How does a binder grip a patch where greasy side chains sit among charged and polar ones? The target here, an RNA polymerase sigma-70 region 2 domain-containing protein from Sphingomonadaceae, presents that mixture on two helical stretches and the loop between them. The binder is a nanobody.

Target sequence: MPAQSAQSALPPLPHLPQRLEVTARRFAAMPREDAESAIDLQVAVAIREWRVSDATFWQRVKFRSRMIRTATSHRSSTARKE

Starting nanobody: DVQLVESGGGLVHPGGSLRLSCAASGRTYNILLLGWFRQAPGKDREFVAAIDGIVNKNYYADSVQGRFTISRDNDKNSVYLQMNSLKPEDTAVYYCAAKVPLDDDDLDNVKSYWGRGTQVTVSS

Structure prediction before any mutation:
Amino acid sequence: MPAQSAQSALPPLPHLPQRLEVTARRFAAMPREDAESAIDLQVAVAIREWRVSDATFWQRVKFRSRMIRTATSHRSSTARKE
Amino acid sequence: DVQLVESGGGLVHPGGSLRLSCAASGRTYNILLLGWFRQAPGKDREFVAAIDGIVNKNYYADSVQGRFTISRDNDKNSVYLQMNSLKPEDTAVYYCAAKVPLDDDDLDNVKSYWGRGTQVTVSS
């Protein structure tokens, strides 16, 4: 399953390339539906060109952008609870 | 190394159907992409369909979307291409293809493997 892939085995942020992090933060600042539709298109283009590393990059951007959104929301909640 | 063997090609009238099979053997653990390309005489090889082995999502070329269906049998390391509503323009040699990492820990270093192809001819 994709959730059990190398992406799920890479929880620490320091192991992510800088390009991945910068790109994910840009997409996390967009409405989620727009961001994920754009990312899914990039994955499809990469697959059609048989470029699996590019497809993997875009999938990791998608997952990382979701984590950034969650962390931003929980940062406000976590600070209140402490 | 990975070996891919296609089968199921043949001659069919326009509007007909065929089902292609591709059996993968050898070092088949952790296949990242598994799919189909085709090459008509005098043309460049073109993408037809693929399954992303990690997320199990299917991708299709625009020219076959809605007519072809790719599927996978994980137990047999096989991929299938159901081709419906066939047109003369679908006439080609169809190749099974796979992307496999050279090192299971390095998904950026991958190798492509190709089958020998199976002929599909759509003609009156």

Numbering runs sequentially along each chain, without an antibody scheme. At the start, all three binding loops (CDRs) and part of the framework meet the target, around its Ile47, Arg48, Trp50 and Val52. All structures are predicted, and every effect comes from comparing computed interfaces, not from measurement. Each step mutates the parent, the best nanobody so far.

## Step 1: CDR2 and CDR3

What do Ile54 to Leu, Pro101 to Leu and Leu107 to Glu do? Of the old residues, only Leu107 reaches the target, grazing its Ser53.

Result: The trio is expected to help and becomes the parent. Glu107 forms a salt bridge with target Arg60, a plausible source of the gain, while Leu54 brushes target Thr56 and Leu101 makes no lasting contact.

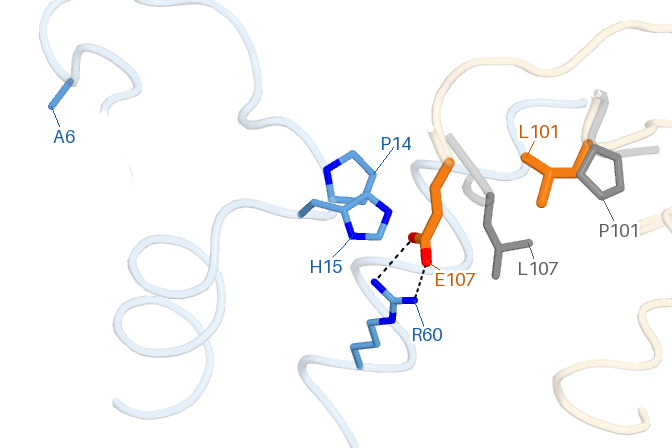
Leu107 to Glu and Pro101 to Leu (old side chains gray, new orange), with target His15 and Arg60 in blue. Dashes in these pictures mark polar contacts in a single prediction; a bond that most other predictions lack is treated as absent in the text.

## Step 2: Leucines and a valine

Leu32 rests on target Val52, Tyr59 covers target Ala44 and Ile47, and Asp108 skims target Ser53. What follows from Leu32 to Val, Tyr59 to Leu and Asp108 to Leu?

Result: This is expected to hurt badly. No reliable binding pose emerges, perhaps because shorter side chains at 32 and 59 cover less hydrophobic surface.

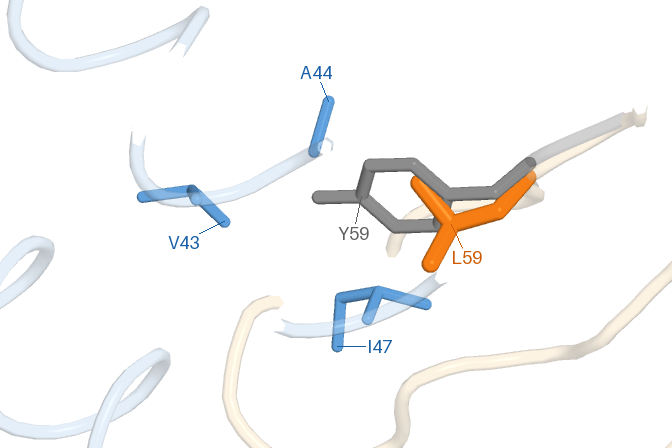
Tyr59 to Leu, overlaid on the parent's pose beside target Val43, Ala44 and Ile47.

## Step 3: Late CDR3

How do Val110 to Thr and Ser112 to Trp fare? Val110 lies against target Val52, and Ser112 just reaches target Trp50.

Result: The pair is expected to hurt greatly, leaving the placement uncertain. Threonine may bring unwelcome polarity, or tryptophan too much bulk.

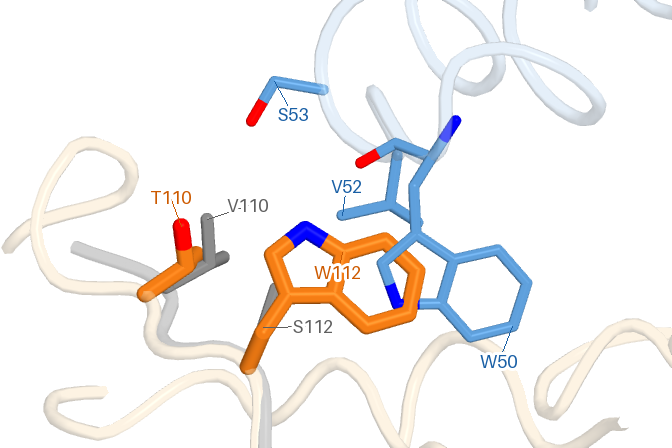
Val110 to Thr and Ser112 to Trp, overlaid near target Trp50 and Val52.

## Step 4: Added bulk

Ala97 contacts target Trp50, which Gly35 grazes, and Asp108 brushes target Ser53. What about Gly35 to Tyr, Ala97 to Val and Asp108 to Trp?

Result: With no dependable pose, the variant is expected to hurt binding severely. Crowding around target Trp50 is one possible cause.

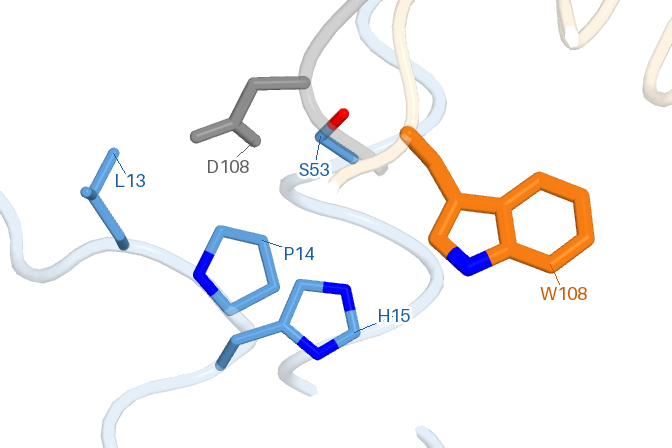
Asp108 to Trp, overlaid near target Pro14, His15 and Ser53.

## Step 5: Phenylalanines and an amide

What comes of Leu32 to Phe, Leu33 to Asn and Tyr59 to Phe? Both leucines touch target Val52, Leu33 also meets target Ile47 and Trp50, and Tyr59 covers target Ala44 and Ile47.

Result: These mutations are expected to hurt. The nanobody shifts, with Asn33 hydrogen bonding to target Ser53 and Phe59 reaching target Ala55, Thr56 and Gln59. Binder Phe47 loses target Arg48 and Trp50, and binder Tyr60 loses its backbone hydrogen bond to that arginine. These framework losses probably outweigh the gains.

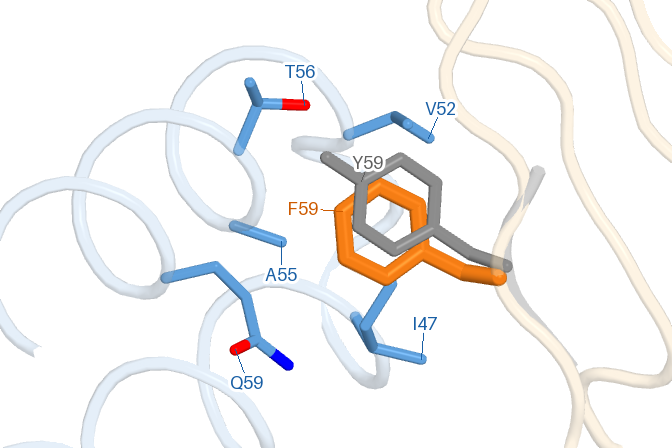
Tyr59 to Phe, with the parent overlaid on the new pose near target Ile47, Ala55 and Gln59.

## Step 6: Ring, acid and leucine

Gly35 and Ala98 lightly touch target Trp50, while Val110 meets target Val52. What happens with Gly35 to Tyr, Ala98 to Glu and Val110 to Leu?

Result: They are expected to hurt sharply, and no clear pose forms. All three add volume where room may be scarce.

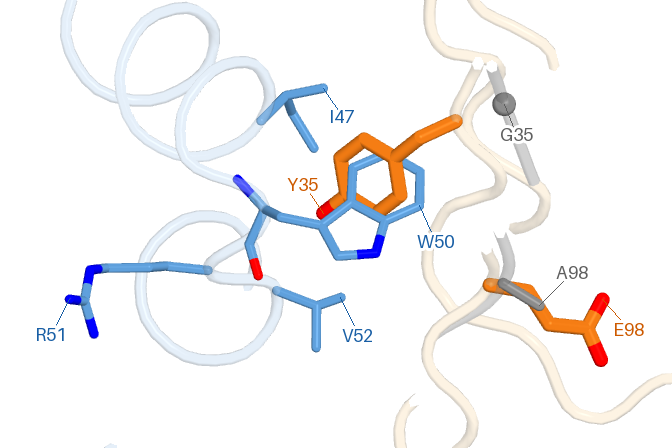
Gly35 to Tyr and Ala98 to Glu, overlaid near target Trp50 and Arg51.

## Step 7: Along CDR3

What is the effect of Ala97 to Leu, Glu107 to Ile and Val110 to Gly? The old residues engage target Trp50, Arg60 and Val52, respectively.

Result: The set is expected to hurt heavily and cannot be placed reliably. Leu97 may crowd the tryptophan, while Gly110 has no side chain to pack.

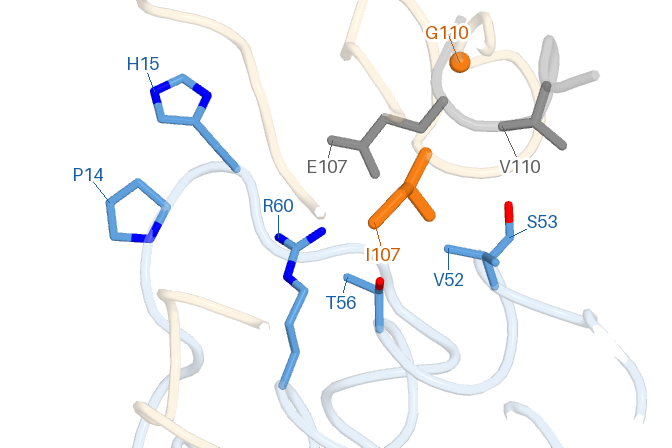
Glu107 to Ile and Val110 to Gly, with target Val52 and Arg60.

## Step 8: Nonpolar replacements

Leu32 leans on target Val52, while Leu34 and Asp108 graze target Trp50 and Ser53, respectively. How do Leu32 to Phe, Leu34 to Met and Asp108 to Ala compare?

Result: Together they are expected to hurt a great deal. Without a trustworthy pose, the contacts cannot say why.

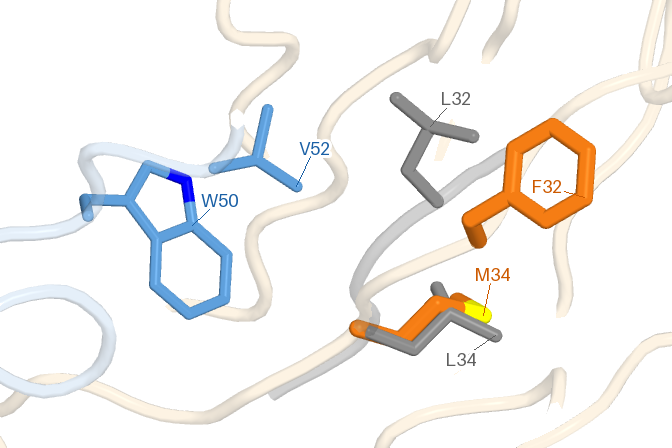
Leu32 to Phe and Leu34 to Met, overlaid near target Trp50 and Val52.

## Step 9: Loop residues

What do Gly53 to Val, Asp104 to Pro and Glu107 to Ile bring? Only Glu107 has a steady partner, its salt bridge to target Arg60.

Result: The combination is expected to help, and all three carry forward. Ile107 trades the salt bridge for a backbone hydrogen bond to target Ser53. Binder Val53 and Pro104 make no steady contact but might stiffen their loops. The isoleucine alone therefore seems unlikely to explain step 7.

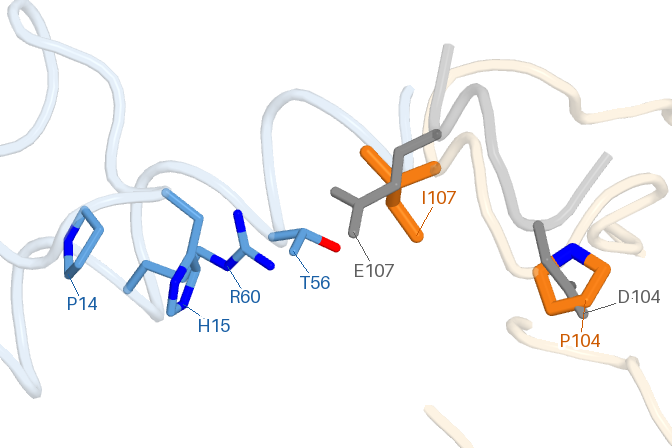
Glu107 to Ile and Asp104 to Pro, with target Thr56 and Arg60.

## Step 10: A glycine and a lysine

Lys99 lies along target Trp50 and Val52 and hydrogen bonds to the backbone of that tryptophan, which Gly35 skims. What about Gly35 to Val and Lys99 to Ser?

Result: This pair is expected to hurt badly, with no settled pose. Serine is probably too short to replace lysine's contacts, and valine may intrude.

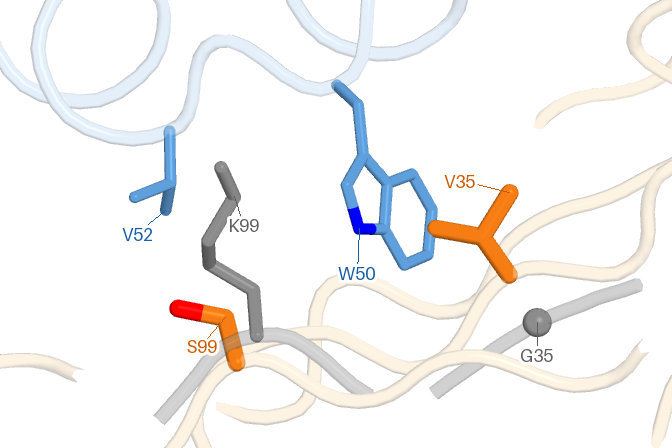
Lys99 to Ser and Gly35 to Val, overlaid near target Trp50 and Val52.

## Step 11: Two threonines

How do Gly35 to Thr and Ser112 to Thr play out? Both old residues sit at the edge of target Trp50.

Result: Even these modest additions are expected to hurt greatly. The pose becomes uncertain, suggesting that at least one position has little room for branching.

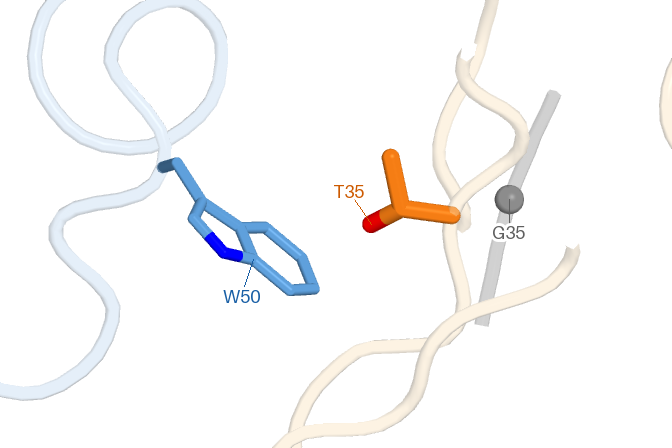
Gly35 to Thr beside target Trp50.

## Step 12: Changing charge

Leu33 nestles among target Ile47, Trp50 and Val52, Ala50 touches the same tryptophan, and Asp52 hydrogen bonds to target Gln59. What follows from Leu33 to Arg, Ala50 to Val and Asp52 to His?

Result: The change is expected to hurt severely and yields no convincing complex. Burying arginine's charge among hydrophobic groups could be costly.

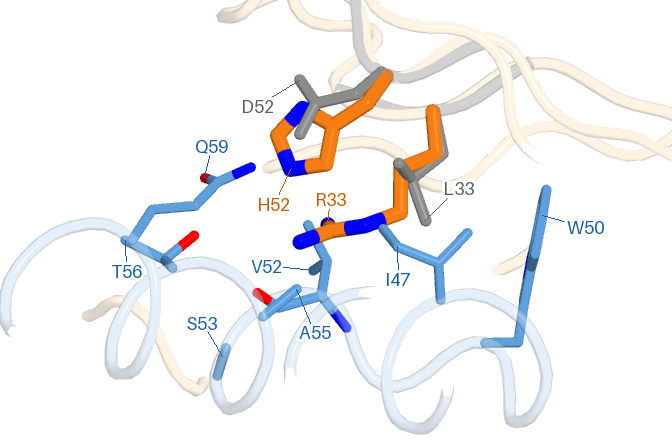
Leu33 to Arg and Asp52 to His, overlaid near target Ile47, Trp50 and Gln59.

## Step 13: Three aromatics

What do Leu33 to Tyr, Ala97 to Phe and Val110 to Tyr do? Between them, the old residues cover target Ile47, Trp50 and Val52.

Result: The rings are expected to hurt heavily. No reliable pose remains, possibly because they overfill spaces suited to smaller groups.

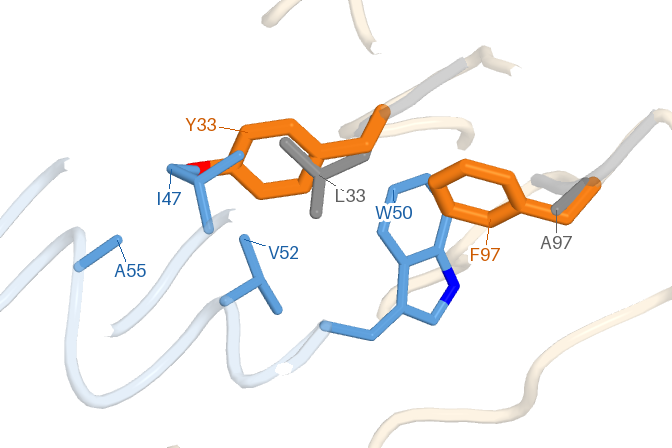
Leu33 to Tyr and Ala97 to Phe, overlaid near target Ile47, Trp50 and Val52.

## Step 14: Neighbors in CDR1

Leu32 and Leu33 share target Val52, with Leu33 also on target Ile47 and Trp50. How do Leu32 to Ile and Leu33 to Asp fare?

Result: Placement becomes doubtful, and the pair is expected to hurt sharply. Aspartate would likely shed water here with little compensation.

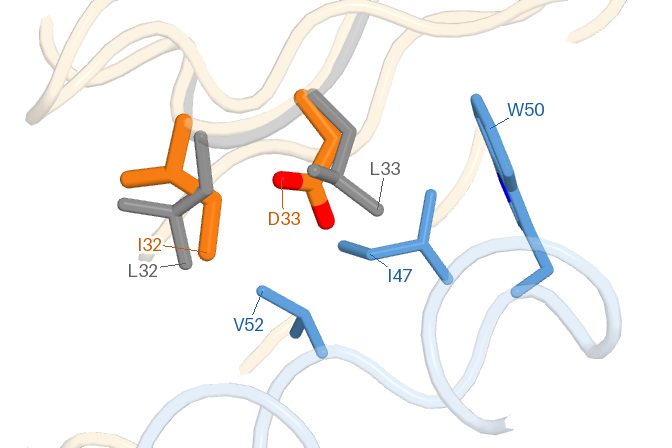
Leu33 to Asp and Leu32 to Ile, overlaid near target Ile47, Trp50 and Val52.

## Step 15: An alanine and a serine

What comes of Ala50 to Leu and Ser112 to Asn? Binder Ala50 sits against target Trp50, which Ser112 only brushes.

Result: These are expected to hurt a great deal, leaving no clear pose. Leucine may take space that the tryptophan needs.

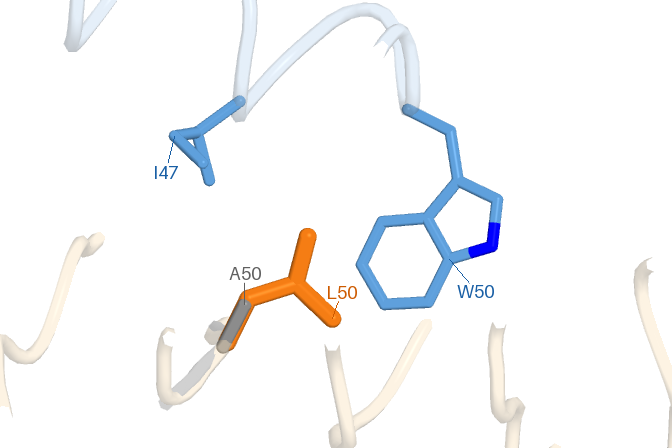
Ala50 to Leu, overlaid near target Ile47 and Trp50.

## Step 16: One mutation per loop

Leu33, Ala50 and, faintly, Ala98 touch target Trp50, and Leu33 also meets target Ile47 and Val52. What about Leu33 to Lys, Ala50 to Val and Ala98 to Gly?

Result: The trio is expected to hurt badly, with no dependable pose. As in step 12, charge at 33 or bulk at 50 could be responsible.

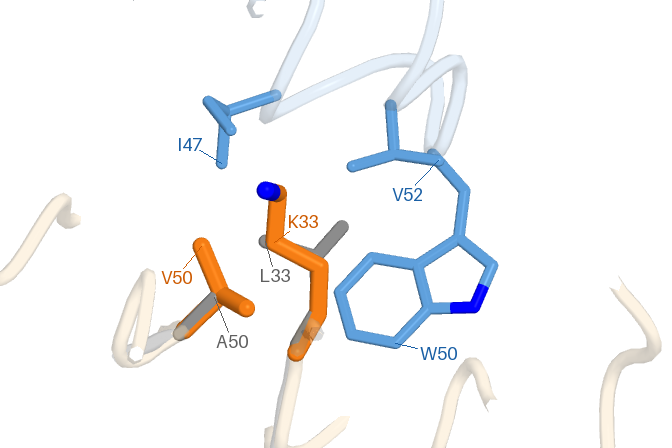
Leu33 to Lys and Ala50 to Val, overlaid near target Ile47, Trp50 and Val52.

## Step 17: An isomer and two polar residues

What happens with Leu33 to Ile, Tyr59 to Asp and Asp108 to Ser? Leu33 contacts target Ile47, Trp50 and Val52, Tyr59 spans target Val43, Ala44 and Ile47, and Asp108 now hydrogen bonds to target Ser53.

Result: This is expected to hurt greatly, and the pose is unresolved. Swapping a ring for an acid on a nonpolar surface is a plausible cause.

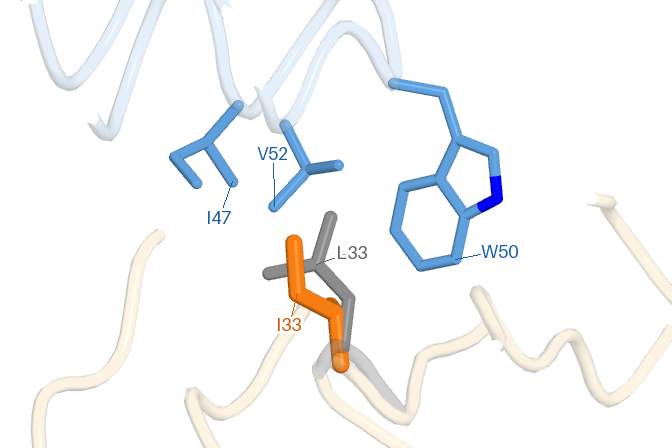
Leu33 to Ile, overlaid near target Ile47, Trp50 and Val52.

## Step 18: One acid out, another in

Asp52 hydrogen bonds to target Gln59, and the backbone of Ile107 to target Ser53. What do Asp52 to Phe and Ile107 to Glu bring?

Result: The pair is expected to help greatly and is kept. Phe52 packs against target Val43, Ile47, Ala55 and Gln59. Binder Leu54 and Val55 settle onto that glutamine, with Val55 also reaching target Phe63. Glu107 keeps the backbone bond and restores the salt bridge to target Arg60. Wider hydrophobic cover and charge pairing may both contribute, but neither mutation is tested alone.

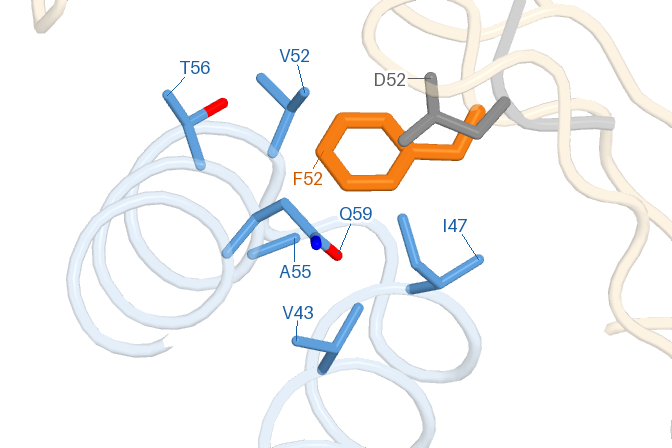
Asp52 to Phe, with target Val43, Ile47, Ala55 and Gln59.

## What this target wants

Step 18 gives the best design, predicted to bind far better than the start. It carries Asp52 to Phe, Gly53 to Val, Ile54 to Leu, Pro101 to Leu, Asp104 to Pro and Leu107 to Glu.

Final nanobody: DVQLVESGGGLVHPGGSLRLSCAASGRTYNILLLGWFRQAPGKDREFVAAIFVLVNKNYYADSVQGRFTISRDNDKNSVYLQMNSLKPEDTAVYYCAAKVLLDPDDEDNVKSYWGRGTQVTVSS

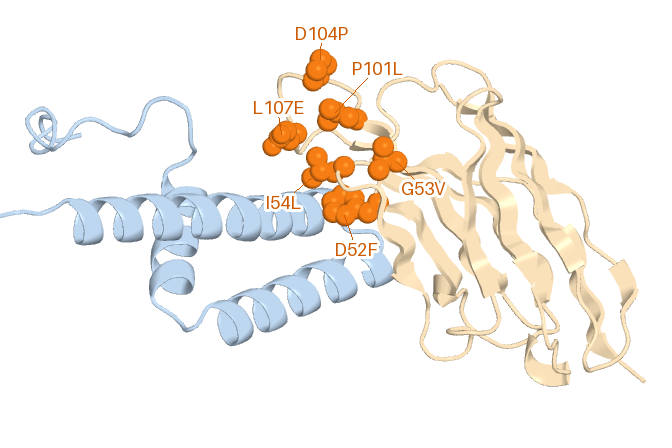
The final complex, with the target pale blue, the binder pale orange and side chains that differ from the start as orange spheres.

The predictions favor a snug pocket for target Trp50, lined by binder Leu33, Phe37, Phe47, the small Ala50 and Ala97, and the long Lys99. Binder Leu32 and Val110 give target Val52 aliphatic partners, while the aromatic Phe52 and Tyr59 cover target Val43 and Ile47.

Around this core, they favor matched polar groups: binder Asp62 and the Tyr60 backbone with target Arg48, binder Glu107 with target Arg60, and binder Asp108 with target Ser53.

They disfavor charge or polarity at binder position 33, extra bulk at 35, 50, 97 and 112, and shorter side chains at 59 and 99. Every variant altering Leu32, Leu33 or Val110 also fares worse. Because the mutations come in groups, these warnings are inferences, but the pattern favors preserving the tryptophan pocket and adding contacts along the neighboring helices.